The target is a winged helix-turn-helix transcriptional regulator from Bacillota, possibly a single domain of it: MSGDEAGVNNGDDIRDDSDTDIEANSKKILNAISAEPKATQKRLAEATGLSTRTISREIKNLRDSGIICRIGSDRSGFWKINNCKG

The starting nanobody, numbered sequentially along its chain: QVQLVESGGGLVQAGGSLRLSCAASGNLFFVKTMGWYRQTPGSQRELVATIEVILGNFAGNTNYVDSVKGRFTISGDNAKNTVYLQMSSLKPEDTAVYYCNLVSYKIRPGREYNYWGQGTQVTVSS

Predicted complex (target, then binder):
């Protein structure tokens, strides 16, 4: 049913450089969230220097992975790191 | 790649204490949990205790299996990337191989990676 081979498609076992860039952007966003838990996505773009499109994409990935969640509303809530699925 | 190095196991009399250590090599930034499992011959590994990792720090919630609550304490040292299991009031039933476990996130959805130490024997004599 689910045969996903995306992680092994560059020759034998060479790491994908795009995964390293994703981790770097995610670290910037998570550090910014830790410093400003109430930050909006616009504020996160300002704080990290990343584009709004990158912020939107990476926030979705981080939420889908369970690493962050938004407690309360987008406007008046805050980001929580971890403990989102349980 | 994360490597886990356990230490602190051994032989102890019932009622005694031991402290297990598990040092992690590498960056813990995307680590979800670290913890301890134990296994006796012929059985599956069983959860003993976990501690959540938040951006590389041991600041999250802890969790314990009921049989060790009040006797075992999991804790971490951020500077050493090391978790500890302080085991007190040990019983013969605690005899097992204890394995350090580390669970990391993968940012792409749907995958977590488990890393295991080689295990350390704890033997509690009556």
């Amino acid at each position: 049913m689910s045969g996903d081979e995306a992680g092994v498609n560059n020759g034998d076992d060479i790491r994908d450089d795009s995964d390293t860039d994703i981790e770097a952007n995610s670290k910037k966003i998570l550090n910014a969230i830790s410093a400003e838990p109430k930050a909006t996505q616009k504020r996160l773009a300002e704080a990290t220097g990343l584009s709004t499109r990158t912020i939107s994409r990476e926030i979705k990935n981080l939420r889908d992975s369970g690493i962050i969640c938004r407690i309360g509303s987008d406007r008046s809530g805050f980001w929580k790191i971890n403990n989102c699925k349980g | 790649q994360v490597q886990l190095v356990e230490s602190g196991g051994g032989l102890v009399q019932a009622g005694g204490s031991l402290r297990l250590s598990c040092a992690a090599s590498g960056n813990l930034f995307f680590v979800k949990t670290m913890g301890w499992y134990r296994q006796t011959p012929g059985s599956q590994r069983e959860l003993v205790a976990t501690i959540e990792v938040i951006l590389g720090n041991f600041a999250g919630n802890t969790n314990y299996v009921d049989s060790v609550k009040g006797r075992f304490t999991i804790s971490g040292d951020n500077a050493k990337n090391t978790v500890y299991l302080q085991m007190s009031s040990l019983k013969p039933e605690d005899t097992a191989v204890y394995y350090c476990n580390l669970v990391s996130y993968k940012i792409r959805p749907g995958r977590e990676y488990n890393y295991w130490g080689q295990g350390t024997q704890v033997t509690v004599s009556s």

Every structure and every change in binding here is a computed prediction, not a measurement.

Problem: Should N27L, F29D, L55Y and I107T go into the affinity-maturation round together?

Solution: No; they are predicted to undermine binding badly. In the starting nanobody, CDR1's Asn27 grazes the target's Lys27, while Phe29 rests on the target's helical Lys27, Leu30 and Asn31. CDR2's Leu55 covers target Leu30 and Ile81, and CDR3's Ile107 meets target Ile22. The variant finds no reliable pose, perhaps because polar side chains suit this greasy surface poorly.

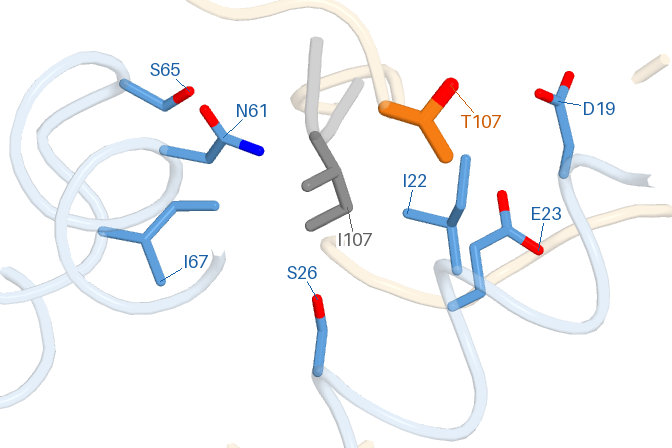
I107T near target Ile22, Ser26 and Ile67, with the old side chain gray, the new one orange and target residues blue. The close-ups each come from a single predicted structure, whose polar contacts are dashed; the text counts only contacts that most of the models share.

Problem: What verdict would you give F29Y, I54L, L55R and P109G?

Solution: Unfavourable; predicted binding falls sharply, and no dependable pose remains. CDR2's Ile54 originally leans on target Ile81, whereas CDR3's Pro109 has no lasting contact. Arginine at 55 would bring charge to a hydrophobic patch, a plausible cause, though the substitutions cannot be separated.

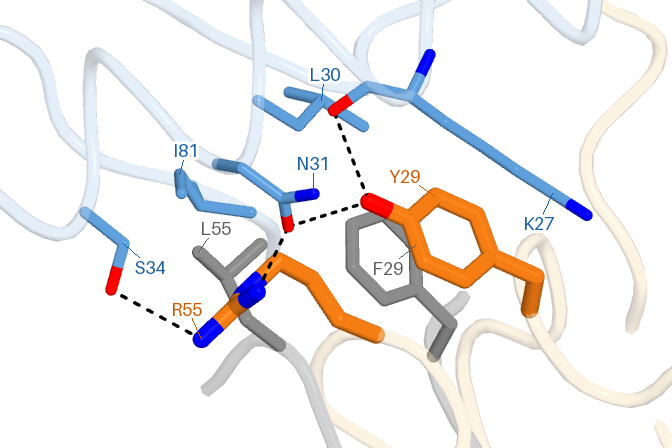
F29Y and L55R with target Lys27, Leu30, Asn31 and Ile81.

Problem: Is the variant with F29W, L55Y, I107A and P109K an improvement or a regression over the running best?

Solution: A large predicted regression, with no convincing placement. Bigger rings at binder positions 29 and 55 may crowd their shared target neighbour, Leu30, while alanine at 107 would offer target Ile22 little surface.

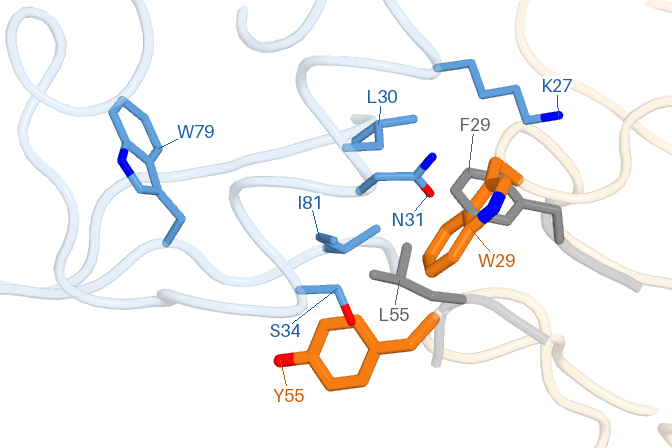
F29W and L55Y with target Leu30, Asn31, Trp79 and Ile81.

Problem: Does the N57T variant still hold onto the target as well as before?

Solution: Yes, about as well in the prediction. Neither asparagine nor threonine at this CDR2 position keeps in touch with the target. The starting design remains the running best.

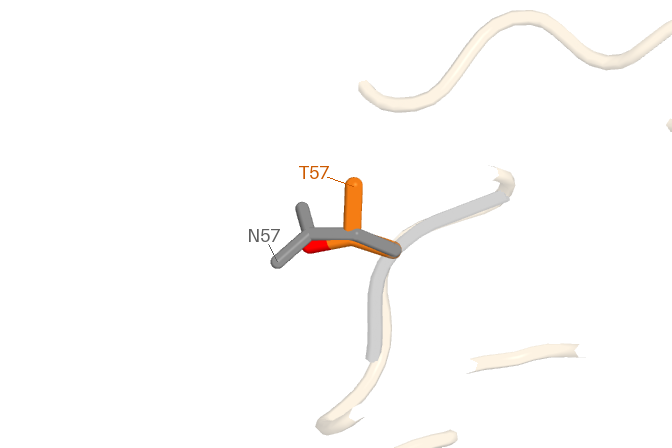
N57T, with no target residue close enough to draw.

Problem: Do F29L, I54S, L55M and Y105H do anything to binding?

Solution: Yes, they are predicted to weaken it greatly, leaving the pose unresolved. CDR3's Tyr105 originally lies against target Ile67 and hydrogen-bonds to target Asn82. The shorter histidine may not serve both, and smaller side chains at binder positions 29 and 54 would also give up hydrophobic surface.

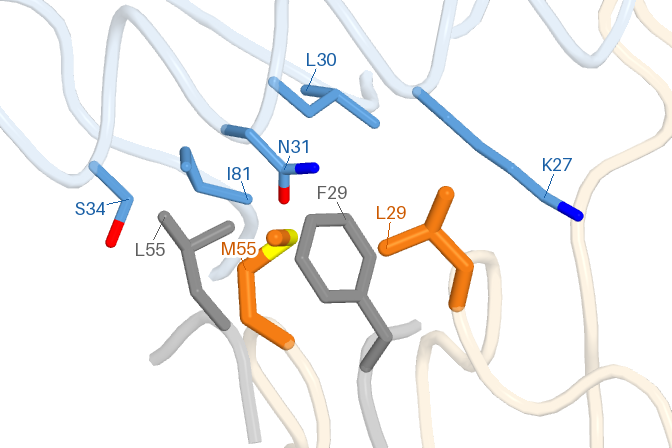
L55M and F29L with target Lys27, Leu30, Asn31 and Ile81.

Problem: Should E52Q go into the affinity-maturation round?

Solution: Optional; predicted binding seems unaffected. CDR2's Glu52 only brushes the target's loop residue Asn83, whereas glutamine hydrogen-bonds to it. Meanwhile, binder Phe29 loses contact with target Asn31, which may offset the gain. The substitution is not kept.

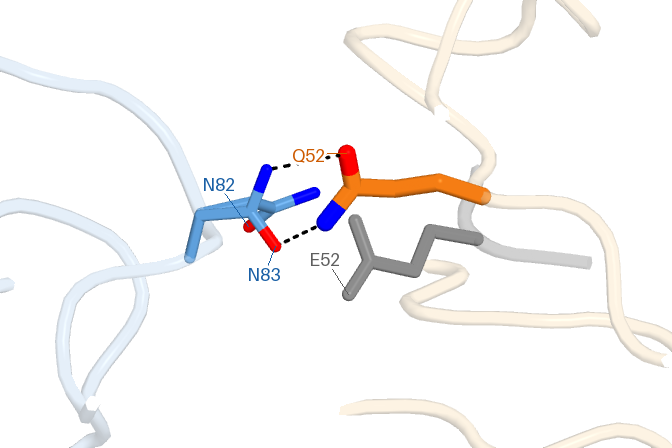
E52Q beside target Asn82 and Asn83.

Problem: What verdict would you give R111G?

Solution: Favourable; predicted binding goes up, and this becomes the running best. Neither residue at this CDR3 position contacts the target consistently. Nearby, however, binder Lys106 gains a backbone hydrogen bond to target Ser65, and binder Arg108 settles against target Asn61. Glycine's flexibility may let the loop fit the end of that helix more closely.

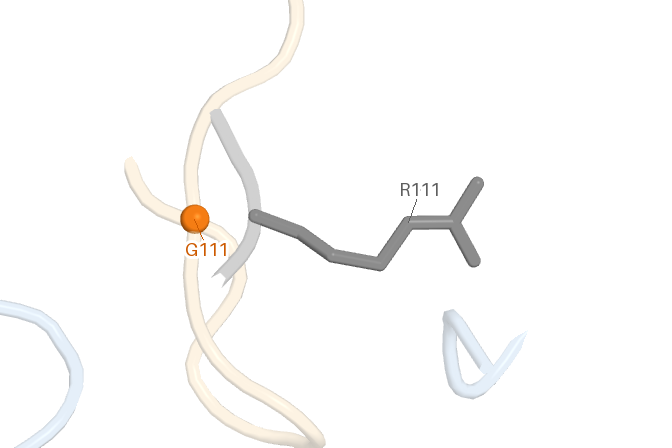
R111G, with the old binder laid onto the new pose and no target residue close enough to draw.

Problem: Do I54R, L55V, I107V and G110D make an improvement or a regression over the running best?

Solution: A steep predicted regression, with no trustworthy pose. Valines at binder positions 55 and 107 shorten the side chains reaching target Leu30, Ile81 and Ile22. Charges also replace binder Ile54, lightly touching target Ile81 and Asn82, and binder Gly110, skimming target Ser65. Any of these could contribute.

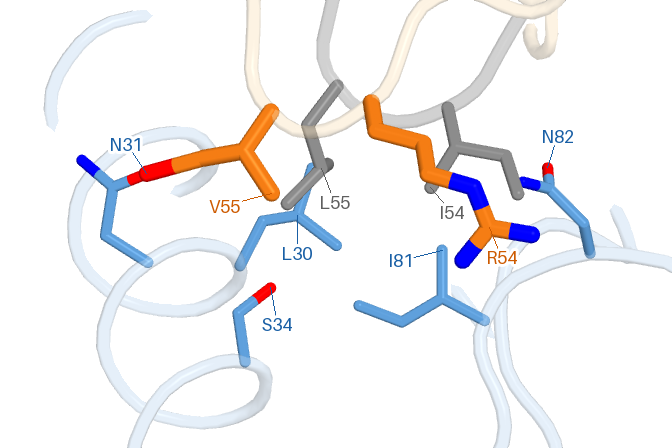
L55V and I54R with target Leu30, Ile81 and Asn82.

Problem: With N27Y, Y105F, P109S and G110A, does the nanobody hold on as well as before?

Solution: No, it is predicted to hold on far less well. Binder Tyr105 spans target Ser65, Gly66, Ile67 and Asn82. Phenylalanine, lacking the hydroxyl, keeps most of that packing but loses Ser65 and the hydrogen bond to Asn82. Binder Arg108 also leaves target Asn61. The other substitutions merely rearrange glancing contacts, so the hydroxyl is a reasonable but unproven suspect.

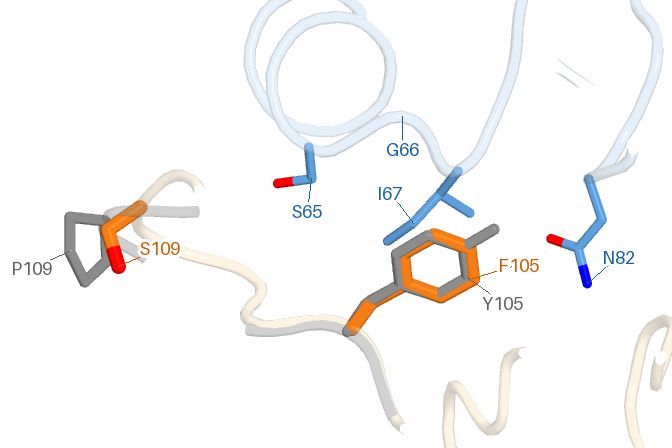
Y105F and P109S with target Ser65, Gly66, Ile67 and Asn82, the old binder laid onto the new pose.

Problem: Does E52D do anything to binding at all?

Solution: Not really; it is predicted to be neutral and is not kept. In the running best, binder Glu52 both hydrogen-bonds to target Asn83 and rests against it. The shorter aspartate preserves the bond, so the extra packing seems dispensable.

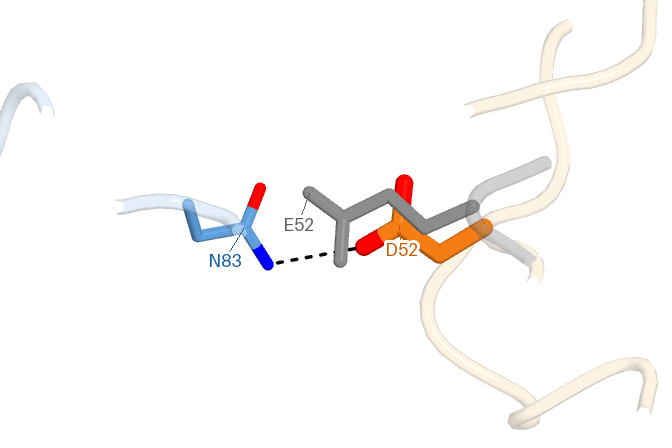
E52D beside target Asn83.

Problem: Should T33N, I107L, G110P and E112V go into the affinity-maturation round?

Solution: Yes; they are predicted to boost binding, and all join R111G in the new running best. Where binder Gly110 only skims target Ser65, proline lies against Asp64 and Ser65, possibly stiffening CDR3 too. Binder Leu107 retains target Ile22 but loses isoleucine's backbone hydrogen bond to Ser65. Binder Val112 newly grazes that serine, and CDR1's position 33 still has no stable contact. Credit belongs to the set.

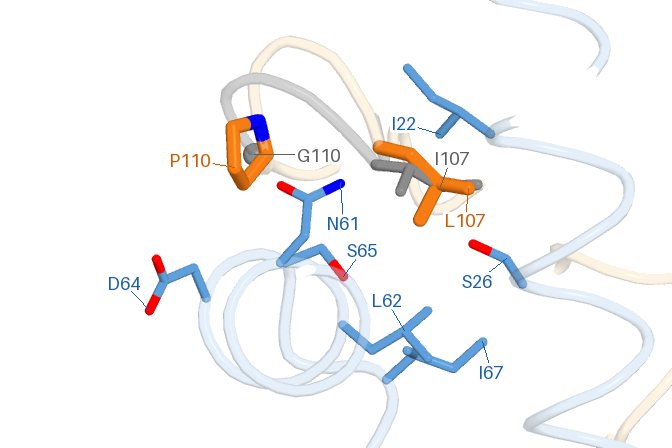
I107L and G110P with target Ile22, Asp64 and Ser65.

Problem: What verdict would you give N27D, K32R, I54Q and Y105V?

Solution: Unfavourable; predicted binding drops heavily. Binder Asp27 gains a salt bridge to target Lys27 but approaches the like-charged target Glu23. Binder Gln54 trades packing on target Ile81 for a hydrogen bond to its backbone. CDR1's Lys32 has a backbone hydrogen bond to target Asn82 that arginine loses, and binder Val105 abandons both Asn82 and Gly66. The new polar contacts apparently cannot repay these losses.

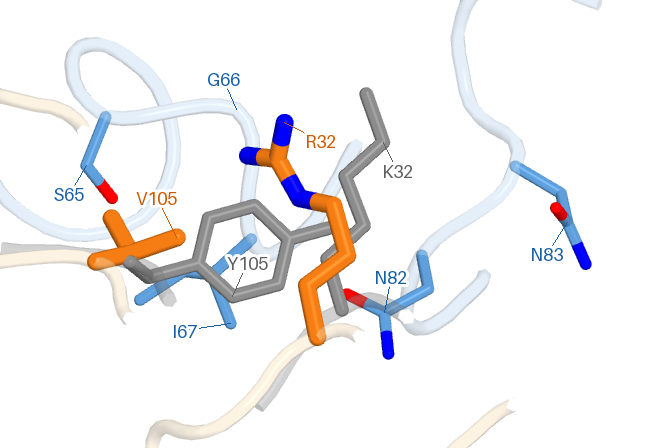
Y105V and K32R with target Ser65, Gly66, Ile67 and Asn82.

Problem: On the current running best, is E52D an improvement or a regression?

Solution: Neither; it is predicted to perform on par and is left out. Either acidic side chain hydrogen-bonds to target Asn83, suggesting that length matters little here.

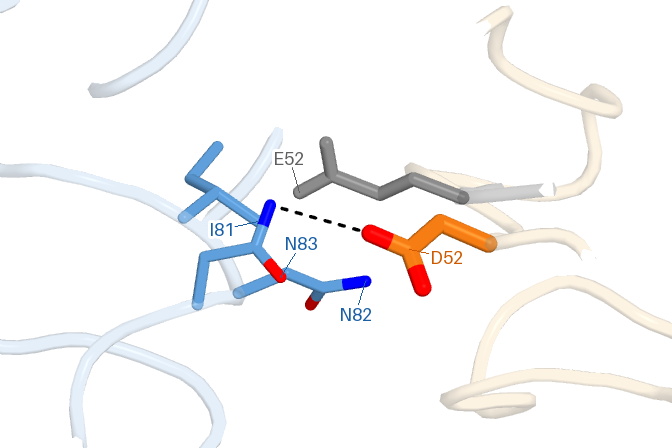
E52D with target Ile81, Asn82 and Asn83.

Problem: Does the variant with F29E, I54T, Y105W and V112T still hold onto the target as well as before?

Solution: No, its predicted hold is much weaker, and its placement is uncertain. Glutamate removes the binder ring covering target Lys27 and Leu30, threonine offers target Ile81 less hydrophobic surface, and tryptophan may not reproduce tyrosine's bond to target Asn82. Binder Val112 has only a fleeting contact to lose.

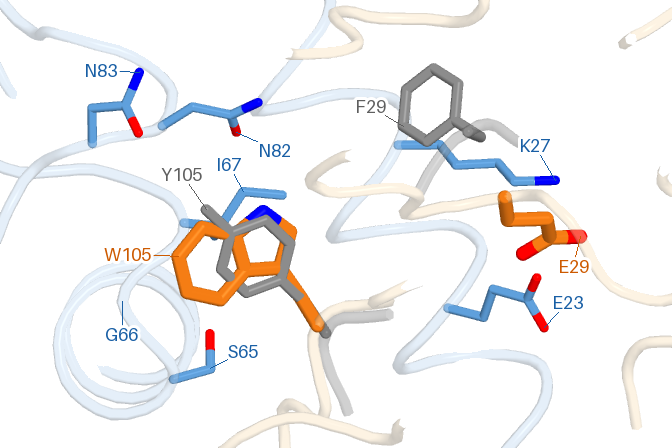
Y105W and F29E with target Lys27, Ile67 and Asn82, the variant laid onto the earlier design's pose.

Problem: Does Y105L do anything to binding at all?

Solution: Yes, it is predicted to weaken it severely; this substitution alone leaves no credible pose. Leucine is hydrophobic, but has neither the flat ring that lies along target Ser65, Gly66 and Ile67 nor a hydroxyl for target Asn82. The site appears to need more than grease.

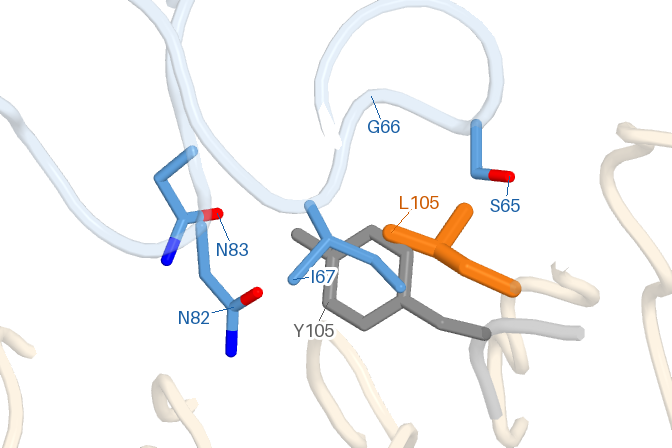
Y105L with target Ser65, Gly66, Ile67 and Asn82.

Problem: Should E52F, L55E, Y105K and P110L go into the affinity-maturation round?

Solution: No; predicted binding suffers greatly, and the pose cannot be established. Phenylalanine at 52 has no polar group for target Asn83, glutamate at 55 would put charge beside target Leu30 and Ile81, and the binder loses both Tyr105 and the proline against target Asp64 and Ser65. Losing the tyrosine might be enough.

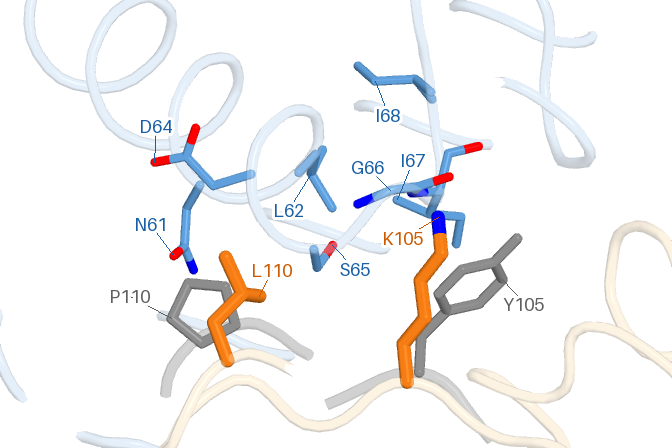
Y105K and P110L with target Asp64, Ser65, Gly66 and Ile67, the variant laid onto the earlier design's pose.

Problem: What verdict would you give I54L?

Solution: Neutral; predicted binding is flat, and isoleucine stays. Both isomers rest against the target's strand residue Ile81, so the branching seems unimportant. This also makes I54L an unlikely culprit in the earlier variant containing it.

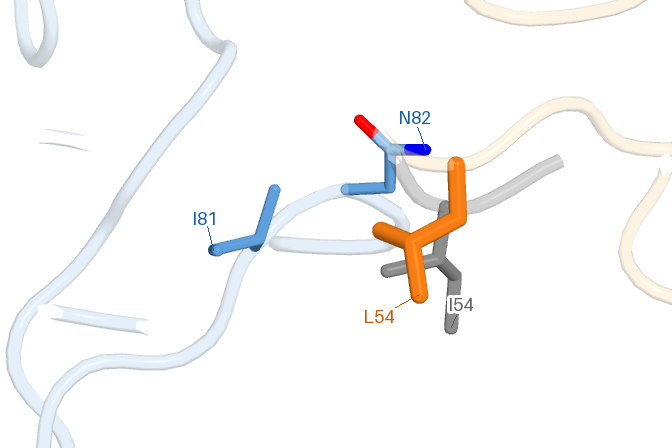
I54L beside target Ile81 and Asn82.

Problem: Is the variant with N27G, F30L, Y105F and L107I an improvement or a regression over the running best?

Solution: A major predicted regression. CDR1's Phe30 spreads over target Glu23, Ser26, Lys27 and Leu30, whereas leucine only just reaches Leu30. Binder Gly27 gives up a faint contact, and Phe105 again lacks the bond to target Asn82. Binder Ile107 shifts from target Ile22 to Asn61, Leu62 and Ile67. Since earlier running bests carry Ile107, the aromatic substitutions are likelier causes.

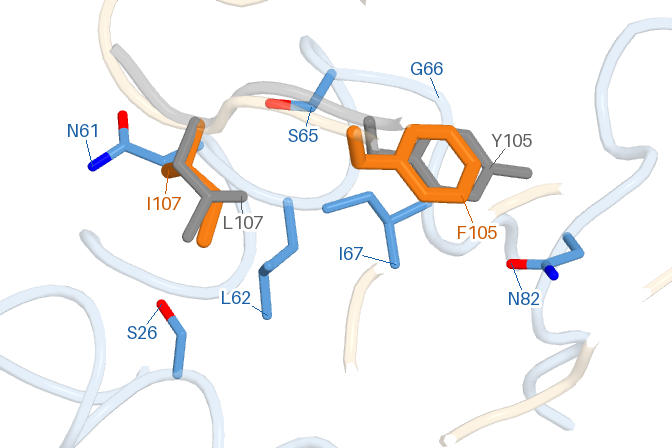
Y105F and L107I with target Asn61, Leu62, Ile67 and Asn82.

The best design overall carries T33N, I107L, G110P, R111G and E112V: QVQLVESGGGLVQAGGSLRLSCAASGNLFFVKNMGWYRQTPGSQRELVATIEVILGNFAGNTNYVDSVKGRFTISGDNAKNTVYLQMSSLKPEDTAVYYCNLVSYKLRPPGVYNYWGQGTQVTVSS

It is predicted to bind far better than the starting nanobody, although its modelled interface is only moderately certain.

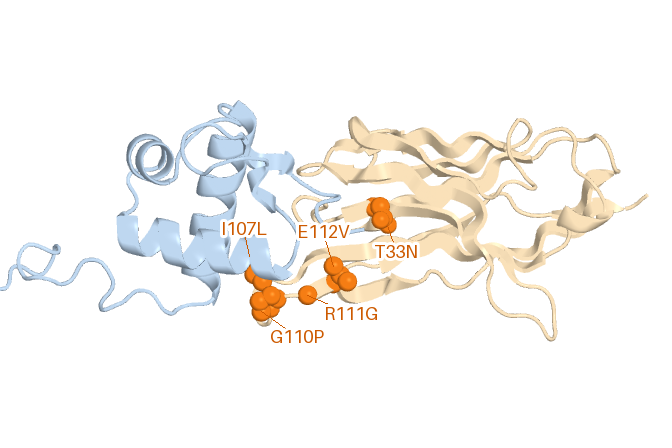
The final complex, with the target pale blue, the binder pale orange and side chains that differ from the start as orange spheres.

What does this target want? The predictions favor hydrophobic cover for its helix from Ile22 to Leu30 and for its Ile81, supplied by the binder's Phe29, Phe30, Leu55, isoleucine or leucine at 54, and Leu107, with Arg108 also against target Ile22. Every variant replacing binder Phe29, Phe30 or Leu55 fares much worse, though always alongside other substitutions.

At the target's loops, the predictions favor binder Tyr105, whose ring lies along Ser65 to Ile67 and whose hydroxyl can bond to Asn82. The binder's Lys32 and Val53 add backbone hydrogen bonds to that asparagine, while glutamate, aspartate or glutamine at 52 can serve target Asn83. The computed gains come from variants that reshape CDR3 near target Asp64 and Ser65, with Gly111 alone and then Pro110 as part of a set. The predictions argue against replacing Tyr105, shrinking the CDR1 rings or putting charge on the hydrophobic contacts.